User: How can an antibody grip a surface where long, charged side chains mingle with small nonpolar patches and exposed backbone? The target is bacterial riboflavin synthase, and the binder is an antibody Fv, numbered sequentially along each chain.

Target: MFTGIVRELGRVLSHEGGEGGVRLRIEAPASAAGLQVGDSVAVNGCCLTATAVEDGCLAFEAVPETLRRTSLGRLGEGARVNVEAALRAGEPLGGHYVQGHVDAVGSVRSVLPEGMGKRLWVDVPPEVLRLCVEKGSLAVEGVSLTVAALDERGLSVALIPHTLAGTTLGALQPGDAVNLEADVLAKYVERLLESRAS

Starting design: VH: EVQLVESGGGVVQPGGSLRLSCAASGFIFIIYAMSWIRQAPGKGLEWVSGISSFIDSTYYRDSVKGRFTISRDNSRKTLYLQMNSLRAEDTAVYYCARPISAGSMYDAMGYWGQGTTVTVSS VL: DIVMTQTPLSLPVTPGEPASISCRSNQDLVNLYGINALEWYLQKPGQSPRLLIYKASNRASGVPDRFSGSGAGTDFTLRISRVEAEDVGVYYCMQGEELPFTFGQGTKVDIK

Modelled complex:
Amino acid sequence: MFTGIVRELGRVLSHEGGEGGVRLRIEAPASAAGLQVGDSVAVNGCCLTATAVEDGCLAFEAVPETLRRTSLGRLGEGARVNVEAALRAGEPLGGHYVQGHVDAVGSVRSVLPEGMGKRLWVDVPPEVLRLCVEKGSLAVEGVSLTVAALDERGLSVALIPHTLAGTTLGALQPGDAVNLEADVLAKYVERLLESRAS
Amino acid sequence: EVQLVESGGGVVQPGGSLRLSCAASGFIFIIYAMSWIRQAPGKGLEWVSGISSFIDSTYYRDSVKGRFTISRDNSRKTLYLQMNSLRAEDTAVYYCARPISAGSMYDAMGYWGQGTTVTVSS
Amino acid sequence: DIVMTQTPLSLPVTPGEPASISCRSNQDLVNLYGINALEWYLQKPGQSPRLLIYKASNRASGVPDRFSGSGAGTDFTLRISRVEAEDVGVYYCMQGEELPFTFGQGTKVDIK
């Protein structure tokens, strides 16, 4: 379980494989210090299992289905990546409840200056968009954000300077793929409404 | 190995239509953005259109907007360019291209097909 | 649209000597991470374009190390440390910072 509060910006050391899947090695010394093989880590909001933990580095394997359903395929050597270790008992939940289960991949529509920060517009697939509401929570690349506005194709979020500096969100460009996870509470509400309509 | 093979070029009169295809293999197709780039005879390269990974957002240069439609069929691993209302200035070799990295349209075009020739003449 | 200007447009070369091509944009090509979205392509006679350099200075896979890219912001250079006969063709720079992506006019490199 995760919070969407990214505490480490990791670096991809290697990205090996192809159509049959990839192995990722990520330099993330703060996160690695507290992890063991088999532990869960959110990598750009996608929950992966650490297959090796050595010398401040984490290794993961992503099968083709994971690559088809997430933005992880864009992680080449040298890429920055949002890293969040799973919650430990008693830790504060600073963002919202994040499972690390990517619901869909969106696309950056625009990135516009707004005050000291930026306004990020994201085109969102309908299956996620219908779960989003103004002022509701959404994880974008594993970062817990508040939905600022919606339209028929997507939504916007406001990015403050701290988020821009401490996550991959500061370097997003129009057309970039981003992992999206809707708030789990919205998923339960949709399930209940569908049950009552049938 | 990554391969891109264009087809569907030909000779057509002004105002006519053609559909170009680009068959892709050797990579997971849906995770990559794709582009069409053209080259008029004796001229330089010109980006024409792009389509994003995953949700298929489409982009066009102004001179083709409204006349050309980029699309993709992820199950068949094929990129398309539907060209309508063709003009003499659309005469070119059309290449499909894939970025070096998945998930972003803004990365360098690392892989190119051999091109297919479109000639618009009366 | 970002305009990319290459100089020279024609570059006769002698094998074994260095060569240099300049590319200038009318806008800054740097992103928030300090990465310059500038690429170099070579189109040999009768062939499709091939990526040589990306992010201003990174050689693409399989590109000989006699090719190097440099520059930042608005001014960029492709250098060939020792030209070989196989380097003949048209060289294009391209900006990948904003849509539509735009190419320079091309520099035709020929043997003297």

Reply: It has to cover nonpolar atoms without stranding polar groups away from water. The structures and binding effects here all come from computation, not experiment. Each variant is compared with the working design, the best so far.

User: What does swapping A to Q at heavy-chain position 102, in CDR-H3, do?

Reply: The starting design has no dependable pose, so the alanine's partners are unknown. The variant ranks worse. It cannot be placed reliably either, leaving no contacts to explain why.

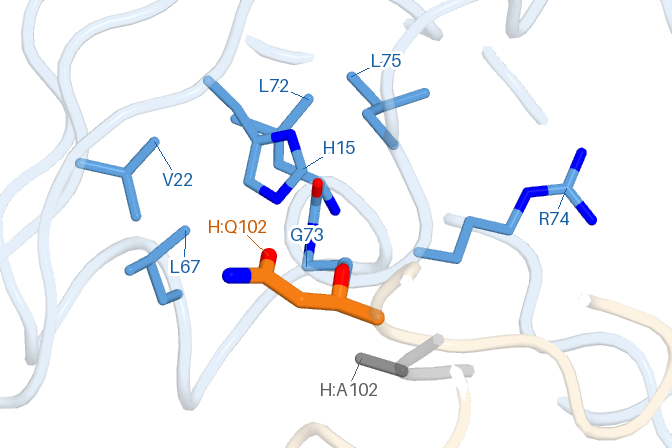
Heavy-chain A to Q at position 102 near target L67, G73 and R74, with the old side chain gray, the new one orange and target residues blue. In every panel, a dashed line is a polar contact in that particular model; the text follows the consensus of the predictions, so the two can differ.

User: And F to I at heavy-chain position 54, in CDR-H2?

Reply: The phenylalanine's partners are also unknown. Predicted affinity decreases, and the pose stays uncertain. Losing the flat ring may matter, but no contacts confirm it.

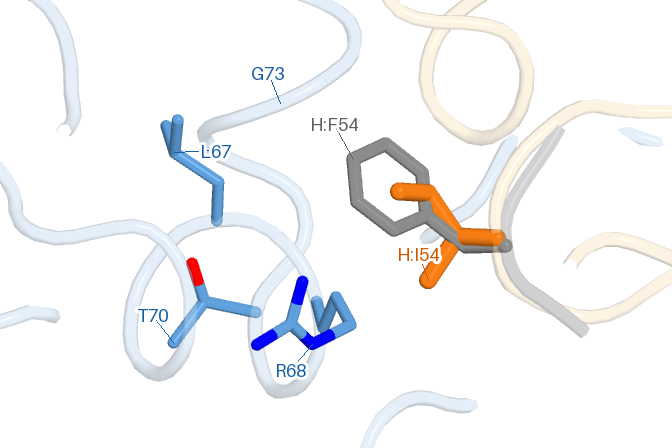
Heavy-chain F to I at position 54 near target R68 and T70, with the old binder laid onto the new pose.

User: What about Y to F at heavy-chain position 59, in the same loop?

Reply: From the same uncertain start, this variant ranks far better and becomes the working design. A credible pose emerges, with the ring against target P174 and G175. Only a hydroxyl is gone, which suggests that this patch prefers a wholly nonpolar partner.

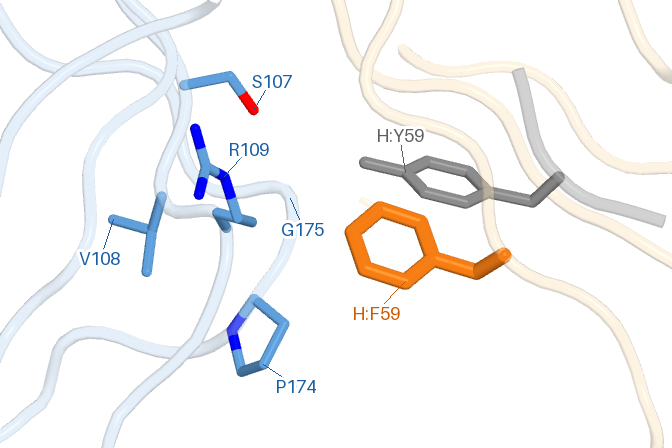
Heavy-chain Y to F at position 59 beside target R109, P174 and G175.

User: Light-chain Y33, in CDR-L1, rests against target R80 and A171. What if Y becomes W?

Reply: Predicted affinity hardly changes, so tyrosine stays. Tryptophan keeps both contacts and reaches target L9. The larger ring apparently fits without adding much.

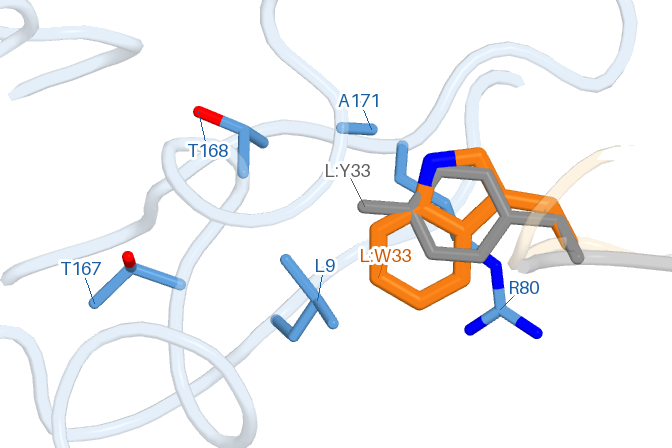
Light-chain Y to W at position 33 among target L9, R80 and A171.

User: Heavy-chain G103, in CDR-H3, makes a backbone-to-backbone hydrogen bond with target A177. How does G to D fare?

Reply: It ranks far worse, and the pose becomes unreliable. Where two backbones meet so closely, there may be little room for a side chain.

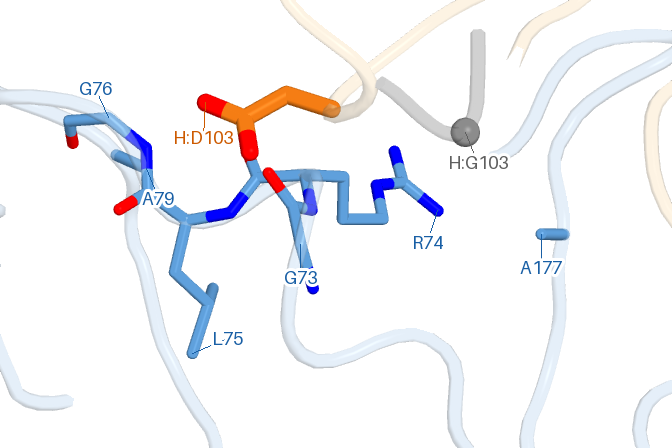
Heavy-chain G to D at position 103 near target R74 and A177, with the variant laid onto the earlier pose.

User: What about Y to L at light-chain position 33, against target R80 and A171?

Reply: Predicted affinity decreases sharply, and the binder no longer has a clear placement. Branched leucine probably cannot supply the broad face that an aromatic ring offers an arginine.

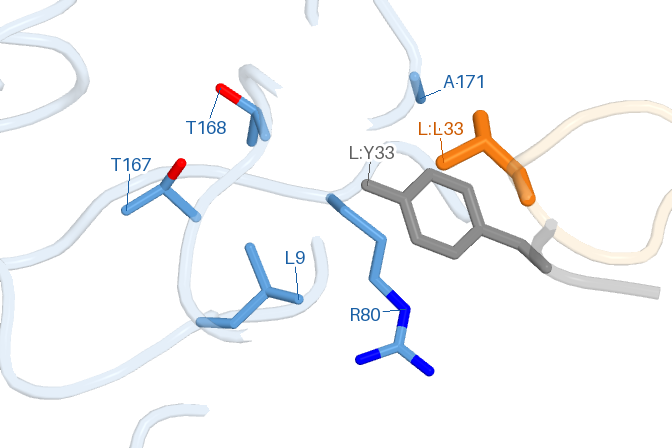
Light-chain Y to L at position 33 near target R80 and A171, with the variant laid onto the earlier pose.

User: Heavy-chain F59 covers target P174 and G175. What happens with F to Q?

Reply: The variant ranks far worse, with no trustworthy pose. A flexible, polar amide is probably a poor cover for proline's nonpolar ring.

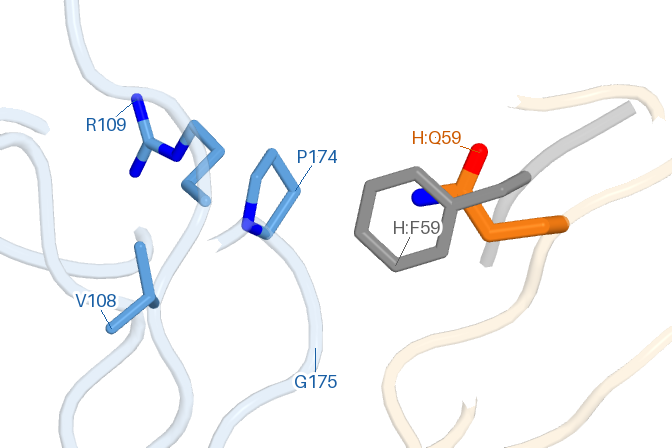
Heavy-chain F to Q at position 59 near target P174 and G175.

User: And F to H at heavy-chain position 59, over those same residues?

Reply: Again predicted affinity decreases steeply and the pose is uncertain. A ring alone seems insufficient: tyrosine, glutamine and histidine all carry polar groups, and all trail phenylalanine.

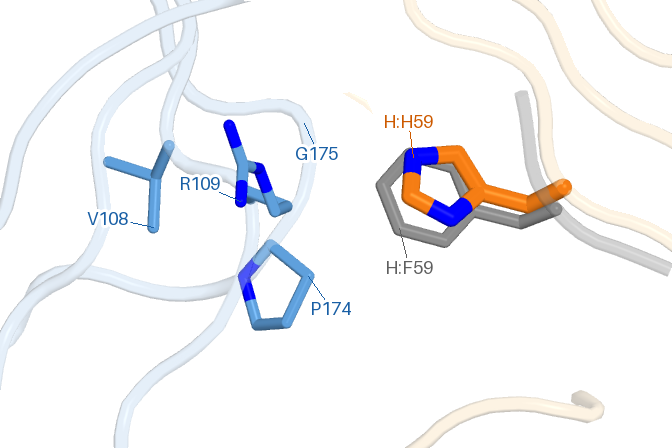
Heavy-chain F to H at position 59 near target P174 and G175.

User: How does Y to F go at light-chain position 33, beside target R80 and A171?

Reply: It ranks worse. Phenylalanine keeps both contacts, so they don't explain the loss. Since tyrosine and tryptophan both beat phenylalanine and leucine, this spot may prefer a ring bearing a polar group.

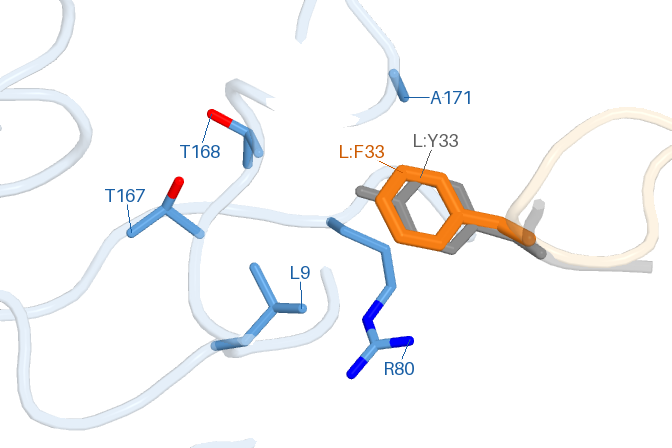
Light-chain Y to F at position 33 near target R80, T167 and A171.

User: Heavy-chain S57, in CDR-H2, hydrogen-bonds to target S107 and D123. What does S to T do?

Reply: Predicted affinity increases, and threonine joins F59 in the working design. Both hydrogen bonds survive, though heavy-chain I55 loses touch with target V124. The contacts show no clear gain, but the added methyl may steady the hydroxyl.

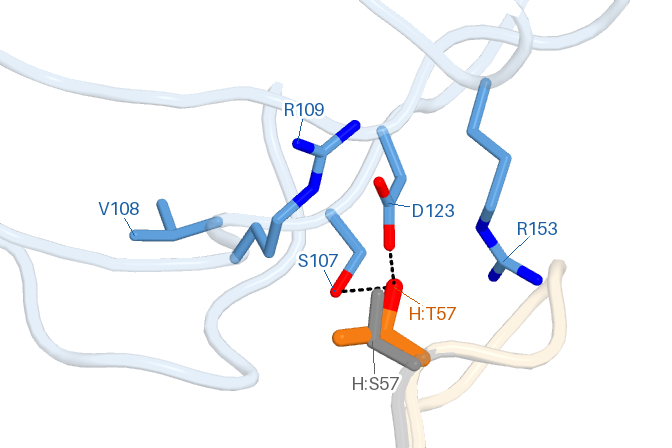
Heavy-chain S to T at position 57 beside target S107, R109 and D123.

User: Heavy-chain Y106, in CDR-H3, lies against target Q173 and P174 and hydrogen-bonds to the latter's backbone. What about Y to A?

Reply: This ranks far better and is carried forward. Alanine only grazes target Q173, and a backbone hydrogen bond from heavy-chain F27 to target E19 disappears. However, heavy-chain I55 regains target V124, and heavy-chain T57 settles against target R109 and D123. Despite its own contacts, the bulky tyrosine may have kept CDR-H2 from seating fully.

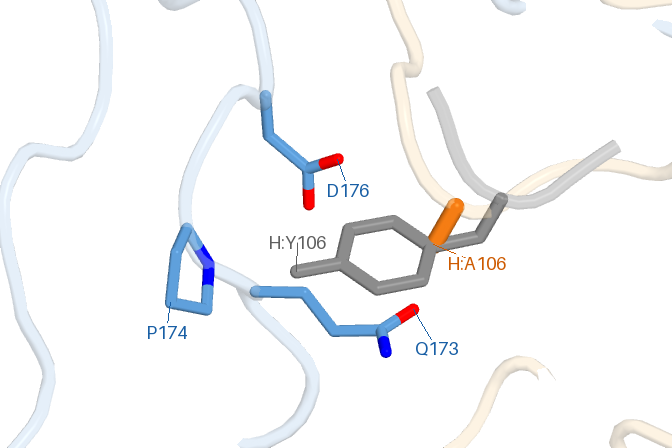
Heavy-chain Y to A at position 106 beside target Q173 and P174.

User: What about G to L at heavy-chain position 103, where the backbone bonds to target A177?

Reply: Predicted affinity decreases greatly. The bond persists, leucine touches target S71 and A177, and heavy-chain I31 and A102 meet target R74. But heavy-chain I28 and F54 lose target R68, and heavy-chain A102 loses target G73. As with aspartate, crowding is a likely cause, here displacing neighboring contacts.

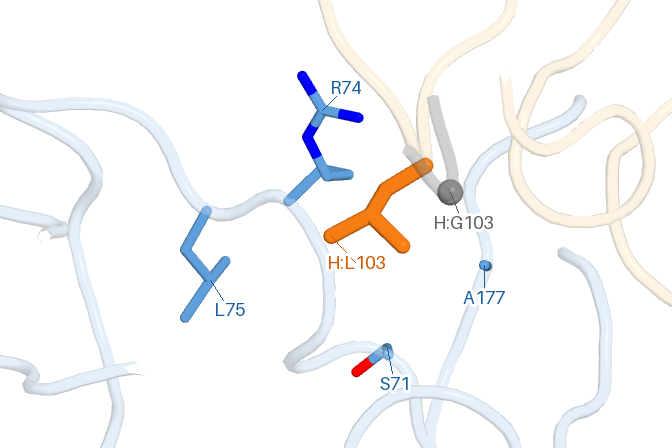
Heavy-chain G to L at position 103 among target S71, R74 and A177.

User: Heavy-chain I31, in CDR-H1, just brushes target L67 and R68. How does I to Q do?

Reply: The ranking is about level, so isoleucine remains. Glutamine hydrogen-bonds to the backbone of target L67, and heavy-chain A106 moves closer to target Q173. The new bond may merely replace one to water.

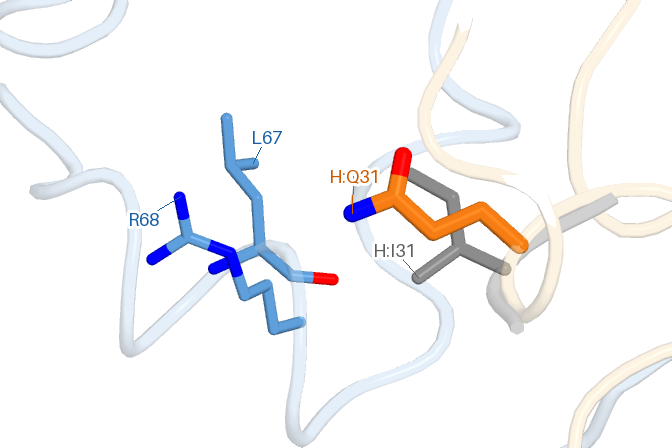
Heavy-chain I to Q at position 31 beside target L67 and R68.

User: Heavy-chain F54 now sits against target R68, V105 and A177. What if F becomes H?

Reply: Predicted affinity holds about steady, and phenylalanine stays. Histidine keeps target V105 and hydrogen-bonds to the backbone of target R68 and T70. The bond from heavy-chain F27 to target E19 returns, while heavy-chain I55 and T57 lose target V124 and R109, respectively. Polar gains plausibly offset lost packing.

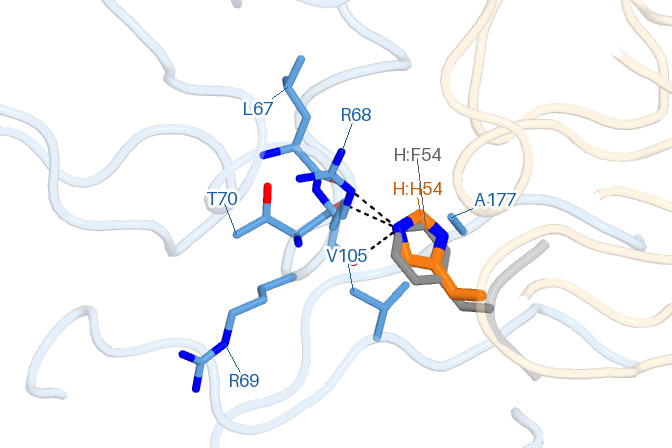
Heavy-chain F to H at position 54 among target R68, T70 and V105.

User: Light-chain Y33 now touches target L9, R80 and A171 and hydrogen-bonds to the backbone of target T167. What does Y to W do in this setting?

Reply: The two rank about equally, and tyrosine is retained. Tryptophan keeps those three packing contacts and trades the hydrogen bond for contact with target T168, apparently an even exchange.

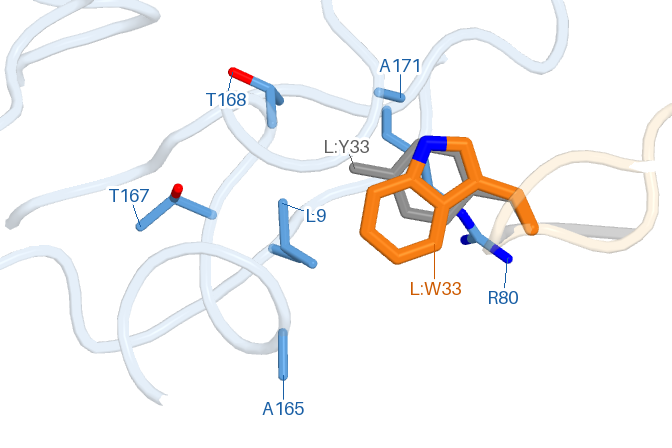
Light-chain Y to W at position 33 among target L9, R80, T167, T168 and A171.

User: Light-chain E97, in CDR-L3, hydrogen-bonds through its backbone to target Q173. What about E to M?

Reply: Predicted affinity is essentially unchanged, and the swap is not kept. The bond remains, though heavy-chain T57 loses target R109. Because the bond uses the binder's backbone, the side chain probably matters little.

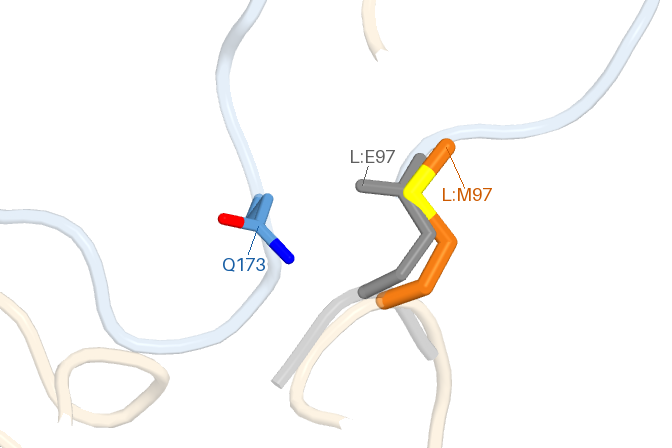
Light-chain E to M at position 97 beside target Q173.

User: Which design is best overall?

Reply: The one with three heavy-chain swaps: Y to F at position 59, S to T at position 57 and Y to A at position 106. It ranks far better than the start and has a confidently predicted interface.

Final design: VH: EVQLVESGGGVVQPGGSLRLSCAASGFIFIIYAMSWIRQAPGKGLEWVSGISSFIDTTFYRDSVKGRFTISRDNSRKTLYLQMNSLRAEDTAVYYCARPISAGSMADAMGYWGQGTTVTVSS VL: DIVMTQTPLSLPVTPGEPASISCRSNQDLVNLYGINALEWYLQKPGQSPRLLIYKASNRASGVPDRFSGSGAGTDFTLRISRVEAEDVGVYYCMQGEELPFTFGQGTKVDIK

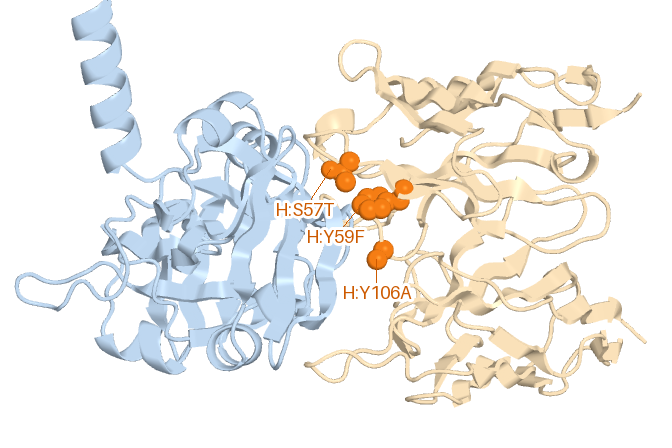
The whole final complex, with the target pale blue, the binder pale orange and side chains that differ from the start as orange spheres.

User: So what does this target want from a binder?

Reply: The predictions favor a closely seated CDR-H2. On the heavy chain, that means nonpolar phenylalanine at 59 over target R109, P174 and G175, threonine at 57 bonding to target S107 and D123, and a ring, phenylalanine or histidine, at 54. Heavy-chain I55 also makes broad contact, though it is never varied. In CDR-H3, they favor glycine at 103 against target A177 and small alanine at 106.

On the light chain, they favor tyrosine or tryptophan at 33 against target R80 and A171, while CDR-L3 backbone holds target Q173. Heavy-chain 31 and light-chain 97 tolerate the swaps tried.

The predictions argue against polar groups at heavy-chain 59, added side chains at heavy-chain 103, tyrosine's bulk at heavy-chain 106, and purely nonpolar residues at light-chain 33.